The target is a DUF336-domain-containing protein from Dothideomycetidae.

Target sequence: MATRNVPMLSLEAARVAADAAEQKAKQMGMDFNIALVDATLHLLHFVRMPNAKLTSVQIAIDKAFTAAGHRAPTSTYQGKNFLPGGPAYGIHNSNGGRFMLIGGGIPIVVDGHTVGAIGVSTGTPAQDTECATAGIEAVEAFVKRKSGSKL

Starting binder sequence: DDLDDIEVDAVRISARDASGRAVTRVPILFEREGRVVGYALIDIPAEVTDLDEIRRRAVAQLREQARRLAGSDPLRARYLELGAEALEEILAQ

In silico complex, binder last:
């Protein structure tokens, strides 16, 4: 075969993710930037809650980009390997400087495929990750609805 | 009024929570004209197998989530209350 199929996050699922993350943010009493990319690594959907940090708009997008592209949470990049003297130091300069080492980016995985990612920014990396996780859980449940029993 | 045309769609699925514990997960979609306008997610311990008890626990969690959002997102809080009302109607049968 000269080609292969690549499953991608749909806009509908991205809206579900962003809605769940926004609900979580309001429960946390915080405003965030919430970014969704599909498997092309391009921005698919974005929400800036009004009081989110403006300088974190691009950070949220780059967290989603990084999580989808490397197929791992951005929190993965917080060890000695990524500091001066470590073997992966400088990775933040790759991809035109878009490789984000700050936690808050999480890949979206459906049937073993990374179909996109969510990136959240304004809070601490832990707060960003908490908000992003609400979006991940919403997409996973949205996908699994096809096999659910009516309540 | 604004919420008359909202459809509530709730299912239960088998899942694991963040700690790896088995749960019955209840995603609830709120739709207007085929578009998702709201969402809720509820985890219930997998040991709870009685369908009406699952519904009762889901109602309680929907109302707790609505209370948390009432000041910051009253529209979403109202969607959550619609979900609780829909499940209560089933329980009242």
């Amino acid at each position: 075969m000269a080609t292969r199929n690549v499953p991608m996050l749909s806009l509908e699922a991205a809206r579900v993710a962003a809605d769940a993350a926004e609900q979580k943010a309001k429960q946390m009493g915080m405003d965030f930037n919430i970014a969704l990319v599909d498997a092309t690594l391009h921005l698919l959907h974005f929400v800036r809650m009004p009081n989110a940090k403006l300088t974190s708009v691009q950070i949220a997008i780059d967290k989603a980009f990084t999580a989808a592209g490397h197929r791992a949470p951005t929190s993965t990049y917080q060890g000695k390997n990524f500091l001066p003297g470590g073997p992966a130091y400088g990775i933040h300069n790759s991809n035109g400087g878009r490789f984000m080492l700050i936690g808050g980016g999480i890949p979206i995985v459906v049937d073993g495929h990374t179909v996109g990612a969510i990136g959240v920014s304004t809070g601490t990396p832990a707060q960003d990750t908490e908000c992003a996780t609400a979006g991940i859980e919403a997409v996973e449940a949205f996908v699994k609805r096809k096999s659910g029993s009516k309540l | 009024d604004d919420l008359d045309d909202i459809e509530v769609d709730a299912v239960r699925i088998s899942a694991r929570d963040a700690s790896g514990r088995a749960v019955t997960r209840v995603p609830i979609l709120f739709e207007r004209e085929g578009r998702v306008v709201g969402y809720a997610l509820i985890d219930i311990p997998a040991e709870v197998t009685d369908l009406d008890e699952i519904r009762r626990r889901a109602v309680a969690q929907l109302r707790e989530q609505a209370r948390r959002l009432a000041g910051s997102d009253p529209l979403r809080a109202r969607y959550l209350e619609l979900g609780a009302e829909a499940l209560e109607e089933i329980l009242a049968q």

All structures and binding effects described here are computed, and none has been measured.

The first mutant carries D9P, in the binder's first strand, where D9 forms a salt bridge and a backbone hydrogen bond with target R145. D9P is predicted to weaken affinity for the target sharply. The mutant cannot be placed reliably on the target. Proline has no amide hydrogen and restricts the backbone, so it probably distorts a strand whose next residue, A10, pairs with target L151. The starting binder remains the working design.

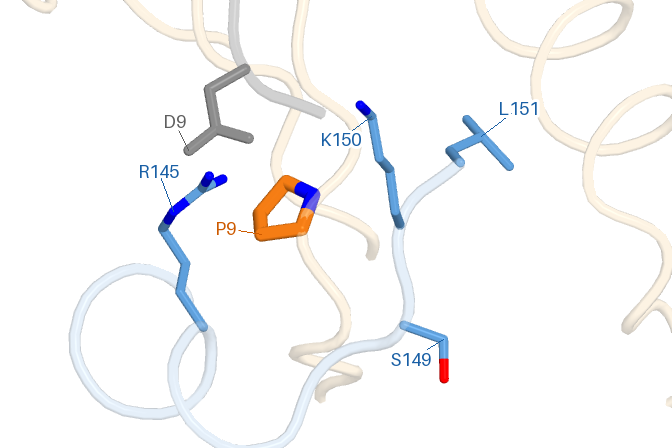
D9P overlaid on the earlier pose near target R145, S149, K150 and L151, with the old side chain gray, the new one orange and target residues blue. In every panel, a dashed line is a polar contact in that particular model; the text counts only contacts that most of the models share.

L41I changes a residue in the binder's fourth strand that rests against target E137. The mutation probably impairs binding and is dropped. I41 touches target A138 instead, and binder A10 loses its packing with target L151. Isoleucine branches closer to the backbone than leucine, which may change how this strand sits against the target helix.

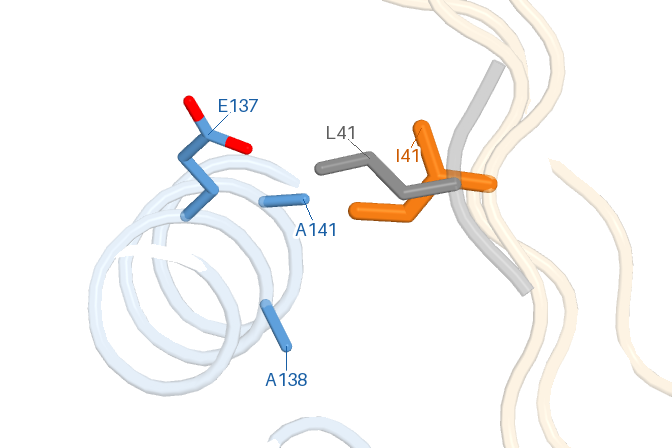
L41I beside target E137, A138 and A141.

Q65E lies in the binder's first helix, where Q65 has no consistent contact with the target. After Q65E, the binder is expected to gain affinity over the working design, and the mutation is kept. E65 also stays clear of the target. Elsewhere, binder D9 gains packing with target R145 and a salt bridge to K150, binder Y39 reaches target A134, and binder I13 loses target K144. Any effect is presumably indirect, as no contact at position 65 explains it.

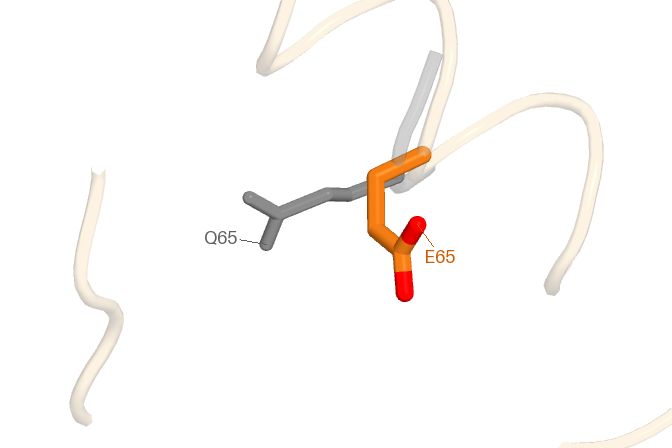
Q65E, with the old binder overlaid on the new pose and no target residue near enough to draw.

L29M is in the third strand, where binder L29 now covers target A138 and A141. Introducing L29M lowers the predicted affinity, so leucine stays. M29 only grazes target A141 and R145, and binder A10 again loses its packing with target L151. Alanines leave a shallow nonpolar patch on a helix, and branched leucine likely covers it better than slender, flexible methionine.

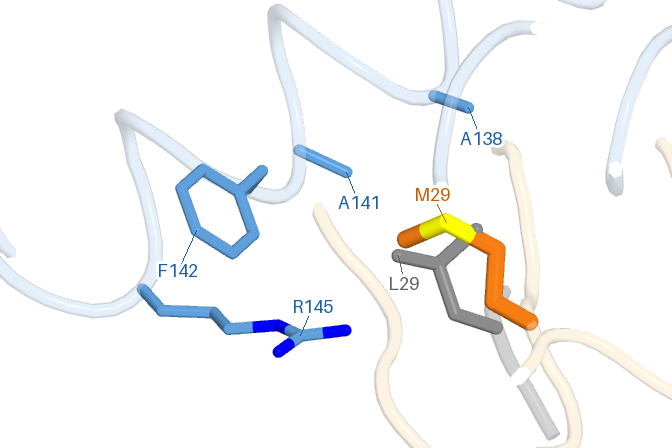
L29M with target A138, A141, F142 and R145.

I13L alters the second strand, where binder I13 leans on target E140. In this model, I13L appears to leave the binder better at binding the target, and it joins Q65E in the working design. L13 lies across target E137, E140 and K144, while binder Y39 picks up target A20. These glutamates and the lysine have nonpolar stems beneath their charged tips, and leucine, branching farther from the backbone, seems better shaped to reach along them.

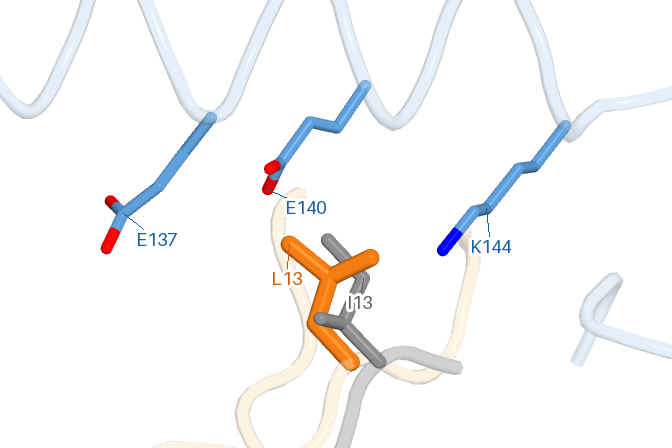
I13L with target E137, E140 and K144.

The next mutant has P27I, replacing a third-strand proline that sits against target A141. The prediction for P27I is a much weaker affinity for the target, and it is discarded. No dependable complex emerges. Proline's compact ring may suit the close approach to the target helix, or its rigidity may hold the strand in shape, and isoleucine would offer neither.

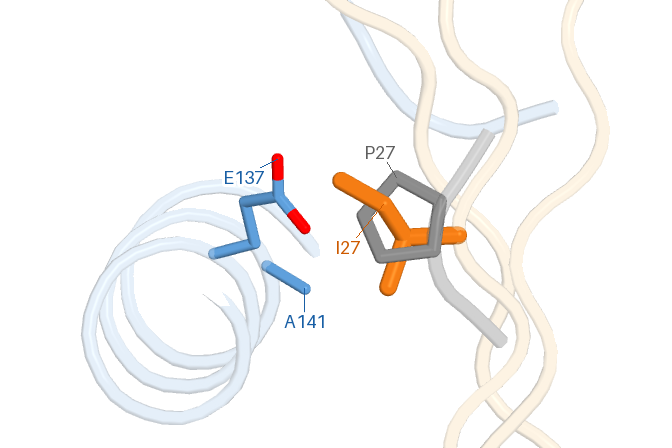
P27I overlaid on the earlier pose beside target E137 and A141.

R35Y and L41A come together in the fourth strand. Binder R35 forms a salt bridge with target D19, and L41 touches target E137. The pair probably impairs binding severely, and neither is retained. The model finds no convincing way to dock this mutant. Tyrosine cannot supply the positive charge and alanine removes most of a packing side chain, but the two effects cannot be separated here.

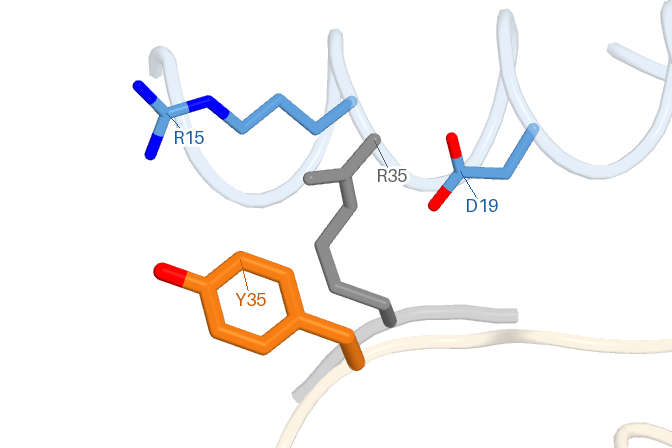
R35Y overlaid on the earlier pose near target R15 and D19.

V11F sits in the loop between the binder's first two strands, where V11 nestles among target A141, K144, R145 and K150. After V11F, the binder is expected to show a large loss in affinity, so valine stays. The pose moves, and F11 keeps only R145 and K150. Binder L13 and Y39 find new contacts, but binder R12 loses hydrogen bonds to the backbone of target G148 and S149. The ring is likely too big for the corner where the target's last helix meets its C-terminal tail.

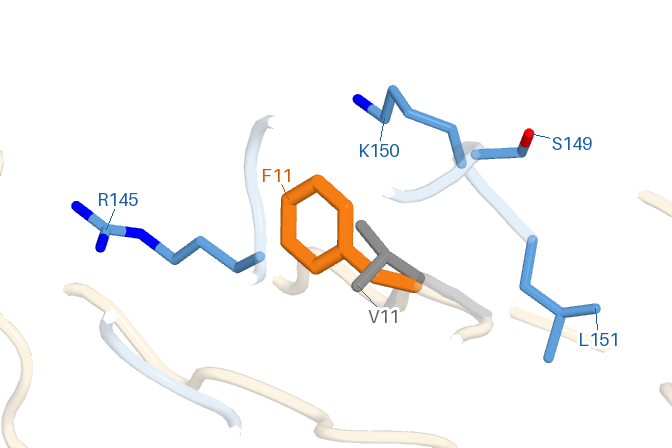
V11F near target R145, S149, K150 and L151, with the old binder overlaid on the new pose.

V36Y and Y39N both change the fourth strand. Binder V36 touches target V16 and D19 and makes a backbone hydrogen bond to D19. Binder Y39 lies against target A20, Q23 and A134, with a hydrogen bond to E137 and a backbone one to Q27. Introducing both greatly lowers the predicted affinity, and they are set aside. The binder shifts, with Y36 touching target E12, V16 and D19 and hydrogen bonding to D19, while N39 merely brushes D19, A20 and Q23. Asparagine seems too short to bridge the two target helices as tyrosine does, though the added bulk at 36 could also be responsible.

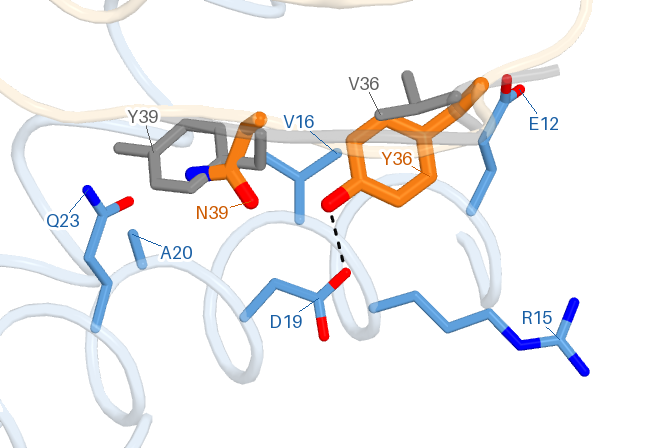
V36Y and Y39N with target E12, R15, V16, D19, A20 and Q23, the old binder overlaid on the new pose.

R12K and L51F involve residues that meet the target's tail. Binder R12, in the second strand, hydrogen bonds to the backbone of target G148 and S149 and lies against S149 and L151. Binder L51, in the first helix, also touches L151. In this model, the pair appears to leave the binder far worse at binding, and it is not kept. The mutant has no trustworthy placement. Lysine retains the charge but lacks arginine's spread of hydrogen bond donors, and phenylalanine may crowd target L151. Either could account for the loss.

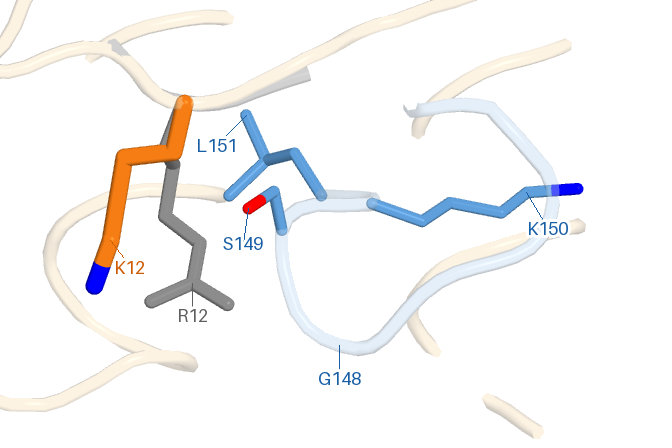
R12K overlaid on the earlier pose with target G148, S149, K150 and L151.

L41F returns to the fourth-strand leucine beside target E137. L41F is computed to weaken affinity for the target drastically, so the working design is unchanged. The binding mode becomes uncertain, leaving no contacts to interpret. In this sequence context, the ring may be hard to accommodate.

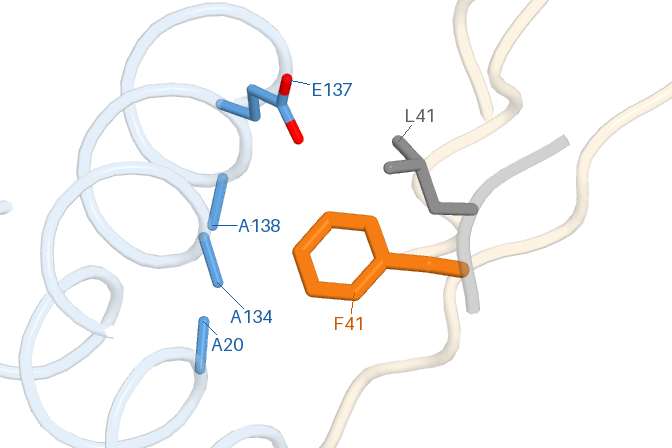
L41F with target A20, A134, E137 and A138.

Another mutant combines R12F with L41F, replacing the arginine that holds target G148, S149 and L151 and the leucine next to target E137. The combination probably impairs binding and is dropped. F12 has only a backbone hydrogen bond to target K144, and F41 just skims target K24, which binder Y39 now also touches. Binder A10 loses its backbone pairing with target L151, and binder V11 loses target R145 and K150. A loosened hold on the tail is a plausible cause, although the predicted loss is smaller than with L41F alone, which the contacts do not explain.

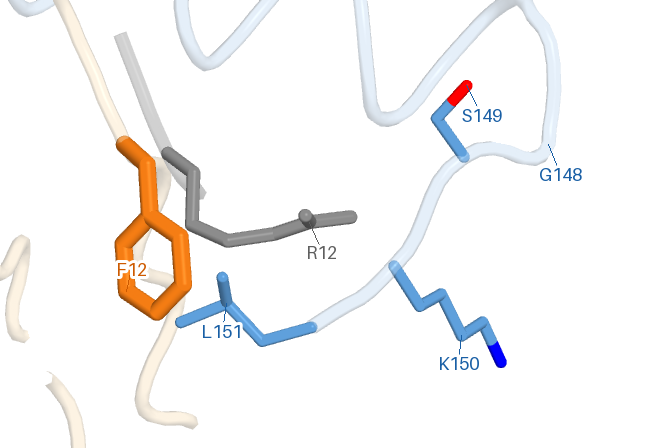
R12F with target G148, S149, K150 and L151.

V36M changes the fourth-strand valine that touches target V16 and D19 and hydrogen bonds to D19 through its backbone. After V36M, the binder is expected to lose affinity relative to the working design, and valine is retained. M36 holds only V16, and the pose shifts so that binder V11 trades target A141 and K144 for G148 and S149. Together with the mutant containing V36Y, this suggests that a larger side chain here displaces the strand from the target helix.

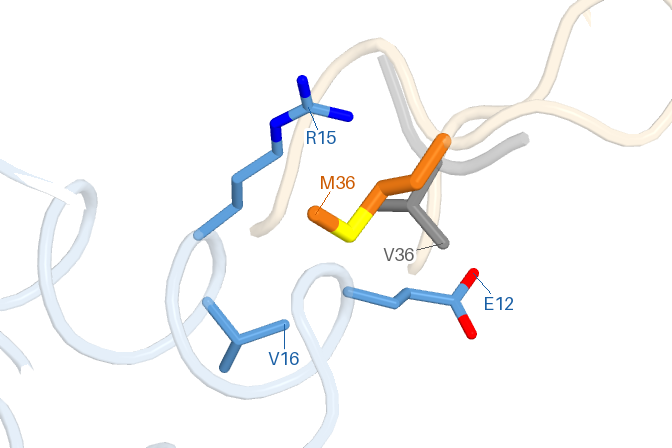
V36M near target E12, R15 and V16, with the old binder overlaid on the new pose.

D9N is paired with L41F. Binder D9 lies against target R145 and forms a salt bridge with it, while binder L41 touches target E137. Introducing the two raises the predicted affinity, and both enter the working design. N9 only lightly touches R145, F41 only lightly touches target K24, and the contacts of binder V11 with R145 and binder P27 with target A141 disappear. These changes do not explain the gain. Since L41F alone fares badly, D9N appears to alter how it is tolerated, but D9N is never tested by itself.

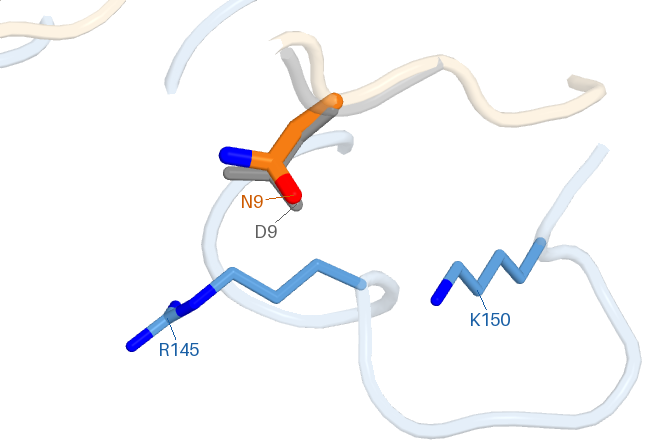
D9N beside target R145 and K150.

R25I is in the third strand, where binder R25 forms a salt bridge with target E137. In this model, R25I appears to leave the binder much worse at binding the target, so arginine stays. No reliable arrangement of the complex is found. Isoleucine can neither reach as far nor balance the glutamate's charge, which suggests that this salt bridge helps position the binder.

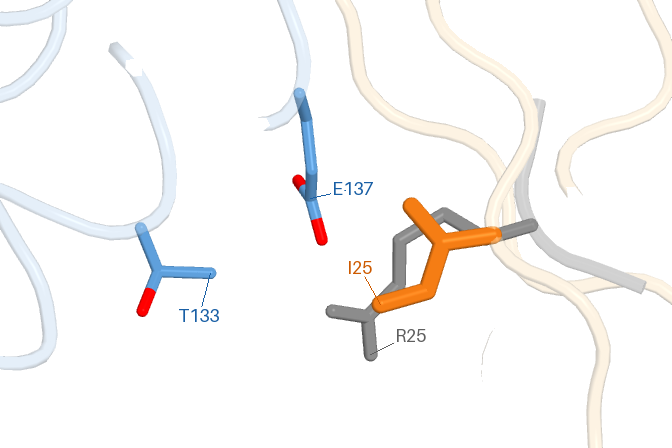
R25I overlaid on the earlier pose near target T133 and E137.

The best design overall carries D9N, I13L, L41F and Q65E. It is predicted to bind far better than the starting binder, with a confidently modelled interface.

Final binder sequence: DDLDDIEVNAVRLSARDASGRAVTRVPILFEREGRVVGYAFIDIPAEVTDLDEIRRRAVAQLREEARRLAGSDPLRARYLELGAEALEEILAQ

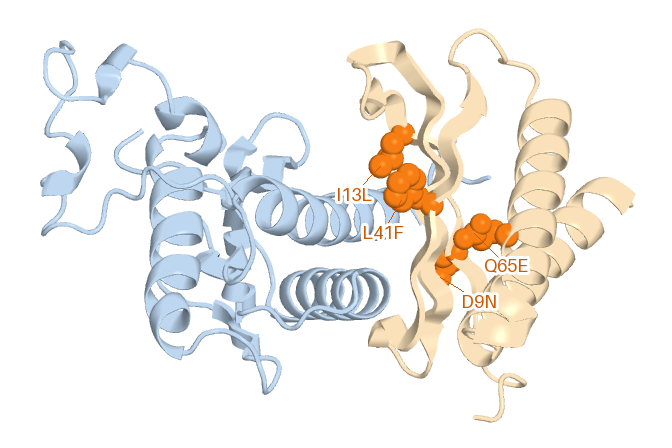
The final complex, with the target pale blue, the binder pale orange and side chains that differ from the start shown as orange spheres.

The predictions favor a binder that spans two target helices and holds the C-terminal tail. At the tail, they favor backbone pairing from binder A10 and R12, an arginine at 12 to hydrogen bond with target G148 and S149, and binder V26, I54, R55 and L87 around target L151. Along the target's last helix, they favor modest nonpolar side chains: valine at binder position 11, leucine at 13 and 29, and proline at 27. Target E137 is best met by binder R25, and the other helix by a compact V36, with R35 paired to target D19 and Y39 bridging both helices, though these last two are changed only in double mutants.

The predictions disfavor proline at binder position 9, extra bulk at 11 or 36, methionine at 29, isoleucine at 27 or 41, and loss of the arginine at 25. They support phenylalanine at 41 only alongside N9, and glutamate at 65 even though it makes no steady contact with the target.